# Nanobody recognition of a YgjP-like metallopeptidase domain

The target was a bacterial YgjP-like metallopeptidase domain-containing protein.

Target sequence: MAWALRLRVNPKIIRVQEMRRKWGSCSSSGIVTLALDLMEQDDSFQDYVIVHELLHLRFPTHGKMFKALMTAHVPGWRKHDINR

Starting nanobody, numbered sequentially along the chain: EVQLVESGGGLVQTGDSLRLSCAASGSNVNIERPAWFRQAPGKQRELVARVFVLGIEVYADFAKVRFTISRDTAKQTVYLQMSSLRPEDTAVYYCAVRHRGREYWGQGTQVTVSS

Folding the sequences together gives this model.
């Protein structure tokens, strides 16, 4: 996947299912889960959730590199919250 | 302002492959977040696949092994390659794109899979 190379990430699976507490999650085993109703949200918020979870495949915490990549791909991302 | 025309549907047999196309046209068209949805008789419309930011592809569980979404930006065309088709895949298939925050839909193309 070209996007996986650009982010230098390798998820095992990206899936969509009902989620009550978060808009997305990333497991240590490489499973990225997105909330089913994320599909009904604004484009910028969708971008935030998707990129946020994919970057956690490489960066478990919100360190400098995580923040730099978030800023590059999702300008203005800090106004969003992954929690419901 | 954005028009979508699906093609490639039809009657096929279980196990066949089929490629759906969706041509986008209009002033200053830029295909964003292309998607395929489907609706079987008596059921709600459901996501098949959507491309998100950075080209990230997300599939419904029933589609992730057998179906592939793709696009040709030069032709402004979205595709759905379907393989190992089953009678349960019988539905009207709709393409959708977003443009300037609005979602545009095609008229749909019928796919019928017989035993």
């Amino acid at each position: 996947m070209a996007w996986a190379l650009r982010l230098r990430v390798n998820p095992k699976i990206i899936r969509v299912q009902e989620m009550r507490r978060k808009w997305g999650s990333c497991s240590s085993s490489g499973i990225v889960t997105l909330a089913l109703d994320l599909m009904e949200q604004d484009d910028s918020f969708q971008d935030y959730v998707i990129v946020h979870e994919l970057l956690h495949l490489r960066f478990p915490t919100h360190g400098k590199m995580f923040k730099a990549l978030m800023t590059a791909h999702v300008p203005g991302w800090r106004k969003h919250d992954i929690n419901r | 302002e954005v028009q979508l025309v699906e093609s490639g549907g039809g009657l096929v047999q279980t196990g066949d492959s089929l490629r759906l196309s969706c041509a986008a046209s209009g002033s200053n068209v830029n295909i964003e977040r292309p998607a395929w949805f489907r609706q079987a008789p008596g059921k709600q419309r459901e996501l098949v696949a959507r491309v998100f930011v950075l080209g990230i592809e997300v599939y419904a569980d029933f589609a992730k092994v057998r179906f592939t979404i793709s696009r040709d930006t030069a032709k402004q065309t979205v595709y759905l390659q379907m393989s190992s088709l089953r009678p349960e895949d019988t539905a009207v298939y709709y393409c959708a794109v977003r443009h300037r925050g609005r979602e545009y839909w095609g008229q749909g193309t019928q796919v019928t899979v017989s035993s």

All structures and binding effects described here were computed rather than measured.

## The CDR2 loop and the target's D43

The first step replaced L with Y at position 54 in CDR2 and R with H at position 98 in CDR3. The leucine had rested against target L7 and H73, its backbone hydrogen-bonded to R6, while R98 had formed a salt bridge with target D43. The pair was predicted to reduce affinity, and the starting design was kept. The variant could not be placed reliably, though histidine, shorter and mostly uncharged, would be a poor substitute in a salt bridge.

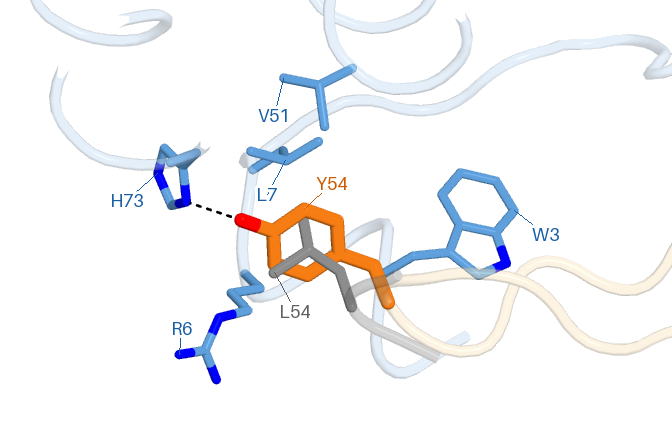
L to Y at position 54 near target W3, R6, L7 and H73, with the old side chain gray, the new one orange and target residues blue. These views use one predicted model apiece and draw its polar contacts as dashes; the description keeps to bonds found in a majority of the models.

The next step changed R to L at position 33 in CDR1, F to L at 52 and V to F at 58. R33 had paired with target D43 and D47, F52 had lain against M39, Q46 and I50, and V58 had touched V16. Carrying these replacements, the binder was impaired in predicted binding. Its position was uncertain, but removing a positive charge beside two aspartates was a plausible cost.

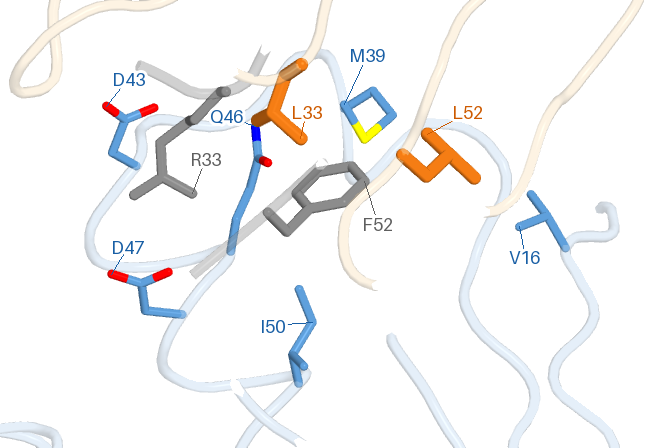
R to L at position 33 and F to L at 52, with target M39, D43, D47 and I50.

F to Y at position 52 and I to S at 56 were then combined with R to H at 98. Besides the contacts of F52 and R98, this involved those of I56 with the target's W3, I50 and L54. Once these were made, the modelled interaction was undermined. No dependable complex emerged; hydroxyl groups may have suited these largely nonpolar surroundings poorly.

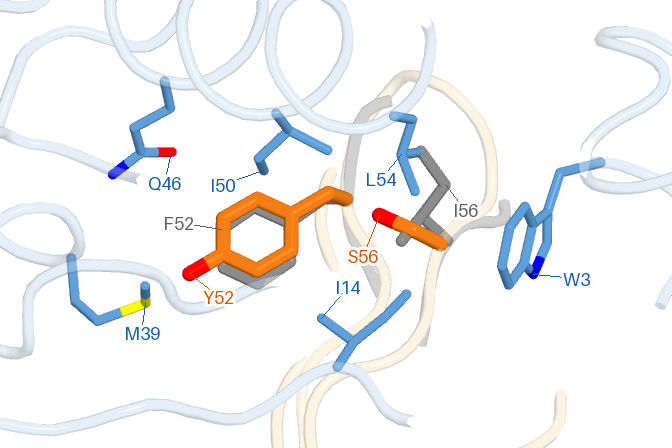
I to S at position 56 and F to Y at 52, laid onto the earlier pose near target W3, M39 and I50.

Another step made G to M at position 55, I to D at 56 and G to P at 101. G55 had made a backbone hydrogen bond to target W3, which I56 also touched, and G101 had only grazed D43. The set was computed to be affinity-reducing and was dropped. The binding geometry was unresolved, but burying an aspartate is costly, and replacing glycines can strain loops.

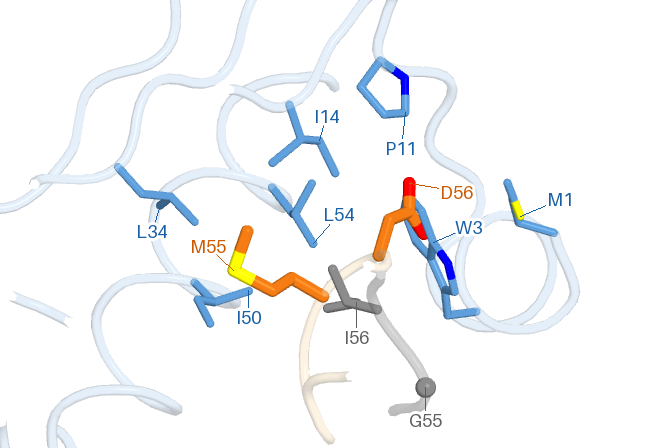
I to D at position 56 and G to M at 55, laid onto the earlier pose near target W3, I50 and L54.

## The target helix bearing D47 and I50

N to T at position 30, R to K at 33 and V to I at 53 followed. N30 had no lasting contact, R33 had bridged target D43 and D47, and V53 had touched D47. With these replacements the binder improved in predicted binding and became the best design so far. K33 kept both salt bridges, I53 reached target I50 and V51 as well as D47, and T30 made no steady contact. Isoleucine's extra carbon probably covered more nonpolar surface, although its effect was not isolated.

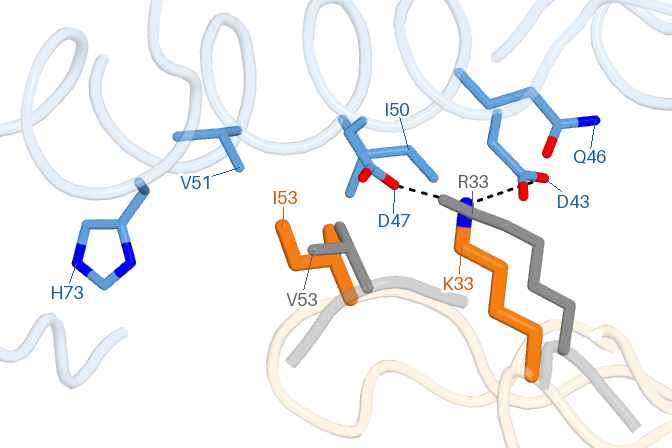
R to K at position 33 and V to I at 53, with target D43, D47, I50 and V51.

On that design, a step changed I to P at position 53, L to F at 54 and I to M at 56. I53 had lain along the helix, the leucine had met target L7, and I56 now touched the target's I14 and L54. The modelled interaction was severely undermined. No trustworthy arrangement was found, perhaps because proline and two reshaped side chains distorted CDR2.

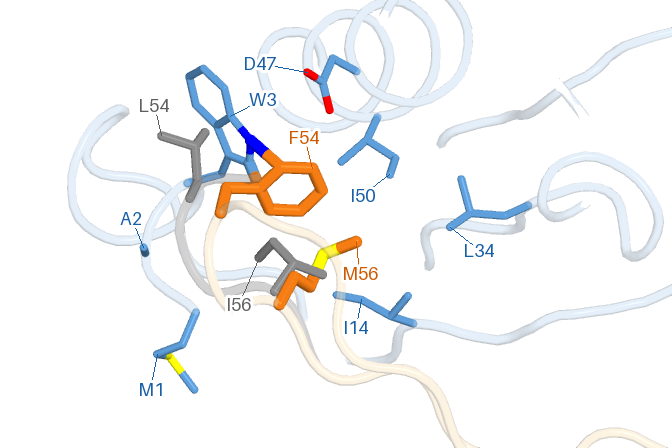
L to F at position 54 and I to M at 56, with target W3, I14 and I50.

Next came F to G at position 52 and L to G at 54, whose side chains had covered target M39 and I50, and target L7, respectively. The predicted effect was strongly affinity-reducing, so neither was kept. The binder found no clear seat; glycines would both remove hydrophobic surface and loosen the loop.

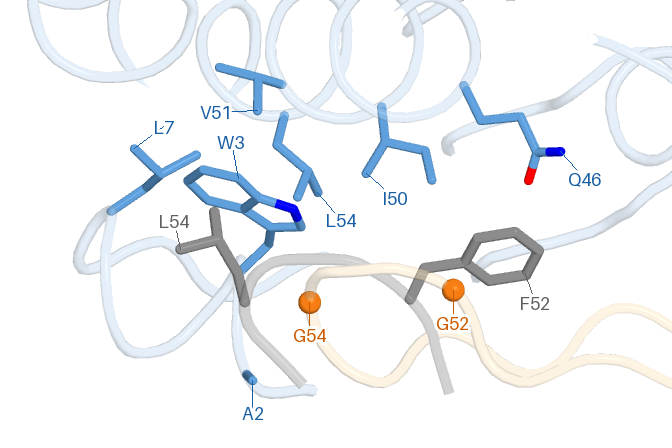
L to G at position 54 and F to G at 52, with target L7 and I50.

F to V at position 52 was then paired with H to N at 99. F52 had contacted target M39 and I50, whereas H99 had no stable partner. Carrying both, the binder was greatly improved in predicted binding and became the best design so far. V52 touched only I50, and N99 had no stable partner either. Binder I56 left the target's I14 and L54, but framework residues F37 and R45 engaged target E40, the latter through a salt bridge. Binder E32 came near the like-charged D43. The compact valine may have let the framework settle closer, though N99 could have contributed indirectly.

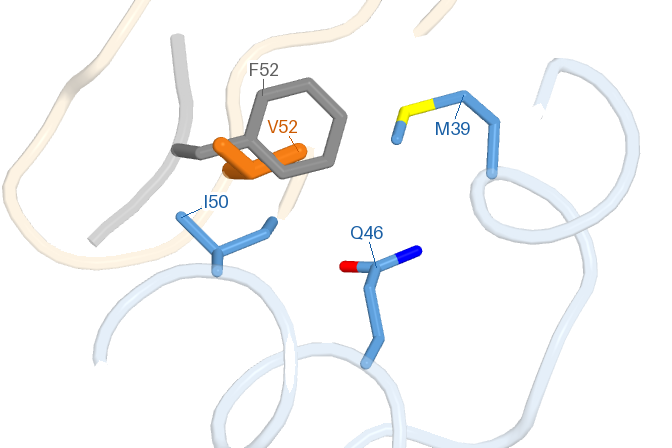
F to V at position 52, with target M39, Q46 and I50.

## CDR1 and the flanks of CDR2

The following step made E to H at position 32 and Y to T at 59. E32 had faced target D43, and Y59 had merely brushed V16. Once both were made, the computed interaction was strengthened, and this became the best design so far. H32 hydrogen-bonded to D43, while T59 remained marginal. Exchanging charge repulsion for a hydrogen bond was the likeliest explanation.

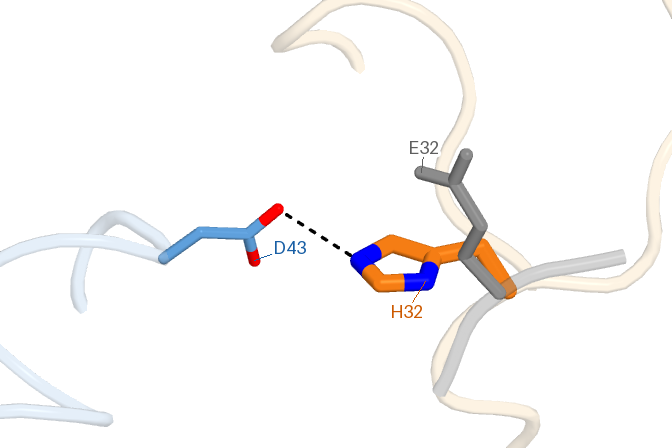
E to H at position 32, with target D43.

R to K at position 50 came with I to L at 56. R50 had lain against target M39 and hydrogen-bonded to its backbone, and I56 had touched W3. The pair was predicted to lower affinity and was set aside. K50 preserved arginine's contacts and L56 added target I14, but binder R98 lost its hydrogen bond to the M39 backbone while resting against D43. That loss may have mattered, though the contacts gave no clear explanation.

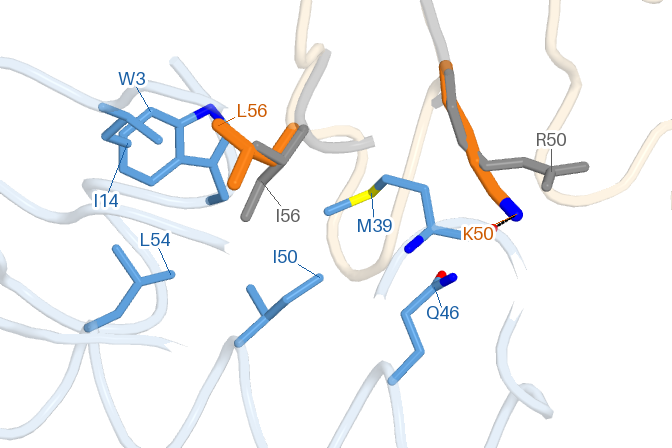
I to L at position 56 and R to K at 50, with target W3, I14 and M39.

The same residues, facing target M39 and W3, were then changed differently: R to Y at position 50 and I to S at 56. This binder was heavily impaired in predicted binding. Its placement was doubtful, but a rigid ring might not reproduce arginine's backbone bond, and serine offered little surface to a tryptophan.

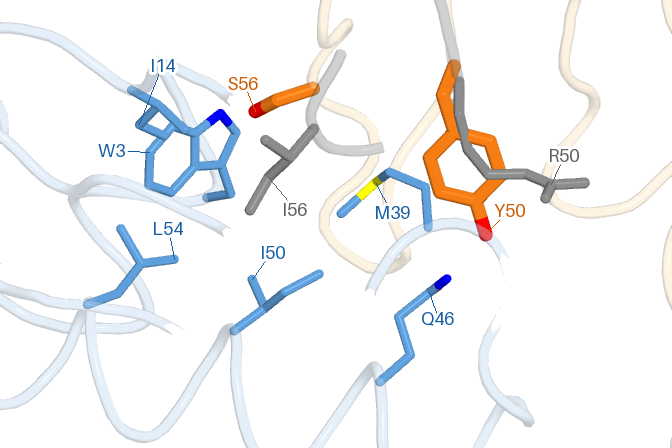
R to Y at position 50 and I to S at 56, laid onto the earlier pose near target W3 and M39.

H to F at position 32 and V to A at 58 altered the residue bonded to target D43 and the one touching V16 and M39. The modelled interaction was badly undermined. Although no credible complex resulted, phenylalanine cannot donate histidine's hydrogen bond, and alanine probably left a gap.

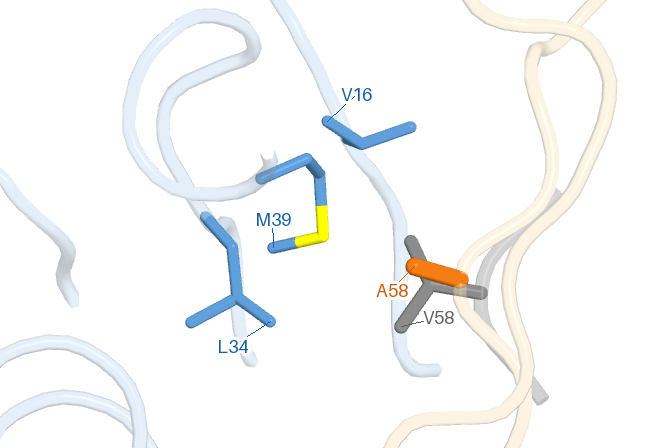
V to A at position 58, laid onto the earlier pose near target V16 and M39.

## The CDR2 tip and the acidic patch

A further step made I to M at position 53 and L to V at 54. I53 had contacted target D47, I50 and V51, and the leucine had contacted W3 and L7. The pair was computed to reduce affinity sharply. M53 traded D47 for W3, V54 touched only target A2, and binder I56 lost W3. The tip of the loop apparently fitted less well, despite new contacts from binder K33 to Q46 and V52 to M39.

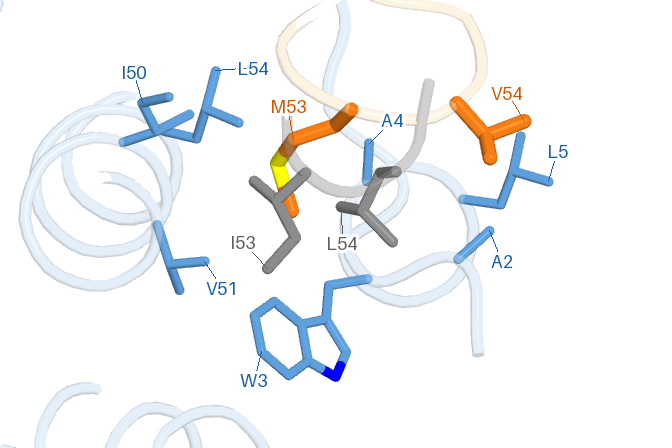
I to M at position 53 and L to V at 54, with target A2, W3, I50 and V51.

K to A at position 33, L to G at 54 and R to V at 98 followed. K33 had bonded to target D43, Q46 and D47, the leucine had covered W3 and L7, and R98 had held D43 and the backbone of M39 and Q41. Carrying these, the binder was far weaker in predicted binding. It adopted a different pose, with A33 on target M39, V98 on L36 and M39, and G54 bonded backbone to backbone with W3. Losing the positive charges probably released it from the acidic patch.

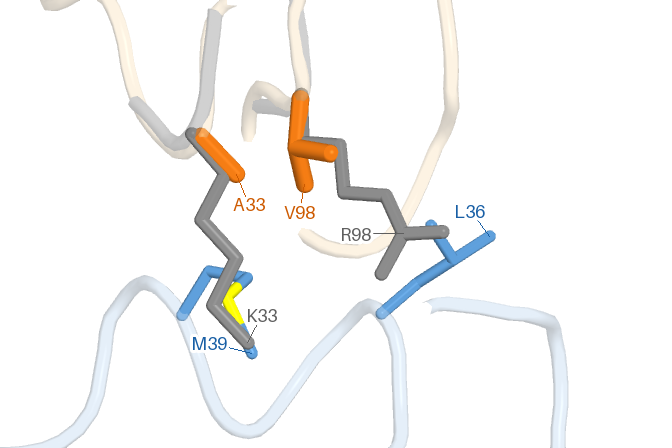
R to V at position 98 and K to A at 33, with the old binder laid onto the new pose near target L36 and M39.

Another step restored K to R at position 33 and I to V at 53, adding I to L at 56. The old residues had engaged the target's aspartates, the I50 helix surface and W3, respectively. The computed interaction was undermined. R33 kept its salt bridge to D47 but not to D43, V53 retained the same partners, and L56 added I14, while binder L47 lost target L36. Poorer charge pairing or valine's smaller surface may have been responsible.

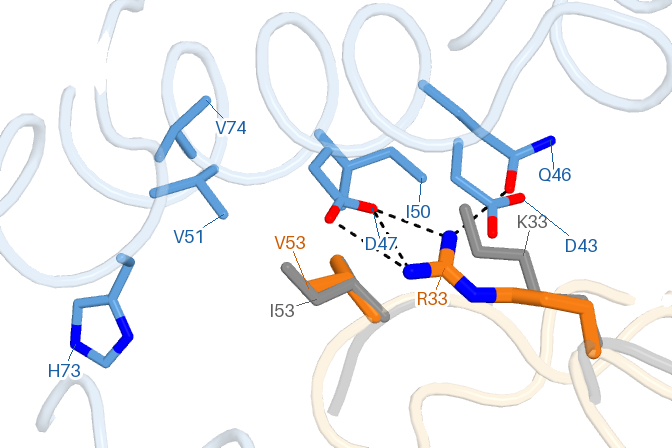
I to V at position 53 and K to R at 33, with target D43, D47, I50 and V51.

V to S at position 52, I to L at 53 and R to T at 98 changed both residues lying against target I50 and the arginine paired with D43. The predicted effect was a large loss of affinity. The complex could not be modelled with certainty; lost charge and reduced hydrophobic fit were both plausible causes.

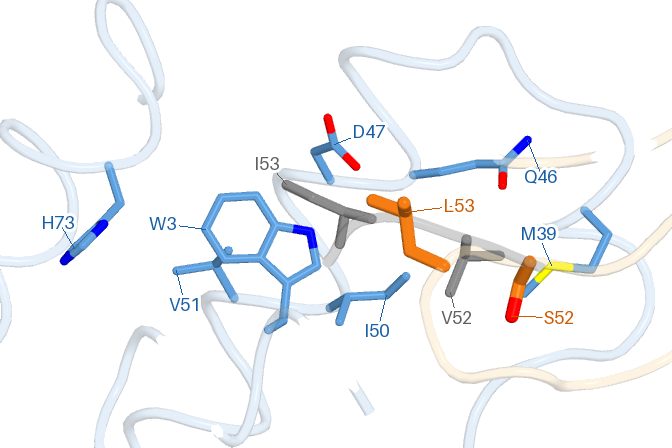
I to L at position 53 and V to S at 52, with target D47, I50 and V51.

## The interface as a whole

The best design overall emerged from the step at positions 32 and 59, with far better predicted binding than the start and a confidently modelled interface. It carried T30, H32, K33, V52, I53, T59 and N99.

Final sequence: EVQLVESGGGLVQTGDSLRLSCAASGSNVTIHKPAWFRQAPGKQRELVARVVILGIEVTADFAKVRFTISRDTAKQTVYLQMSSLRPEDTAVYYCAVRNRGREYWGQGTQVTVSS

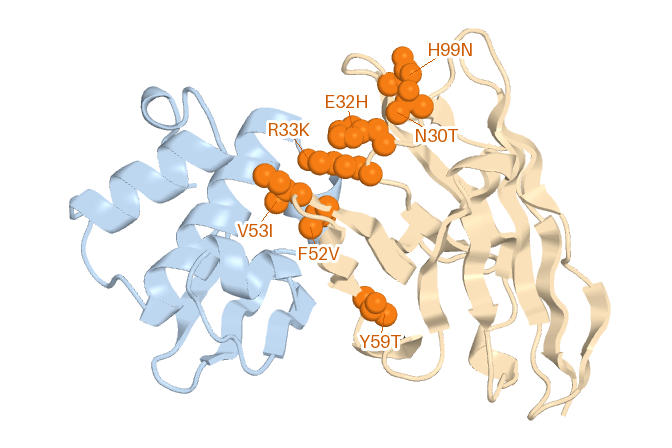
The final complex, with the target pale blue, the binder pale orange and side chains that differ from the start as orange spheres.

The predictions favored positive charges and hydrogen-bond donors against the target's acidic residues: binder K33 at D43 and D47, H32 and R98 at D43, and R45 at E40. Binder R50 and R98 also bonded to the backbone around target M39. Beside this, they favored closely fitted aliphatic side chains in CDR2: V52 and I53 on the I50 helix, L54 and I56 at target W3, and V58 at V16 and M39.

Because replacements always came in groups, individual preferences remained inferences. The predictions argued against an acid at binder position 32, loss of charge at 33 or 98, and glycine, proline or polar residues at the hydrophobic CDR2 positions. Even conservative exchanges at 50, 53, 54 and 56 appeared in designs with weaker predicted binding, suggesting that shape mattered as much as chemical class.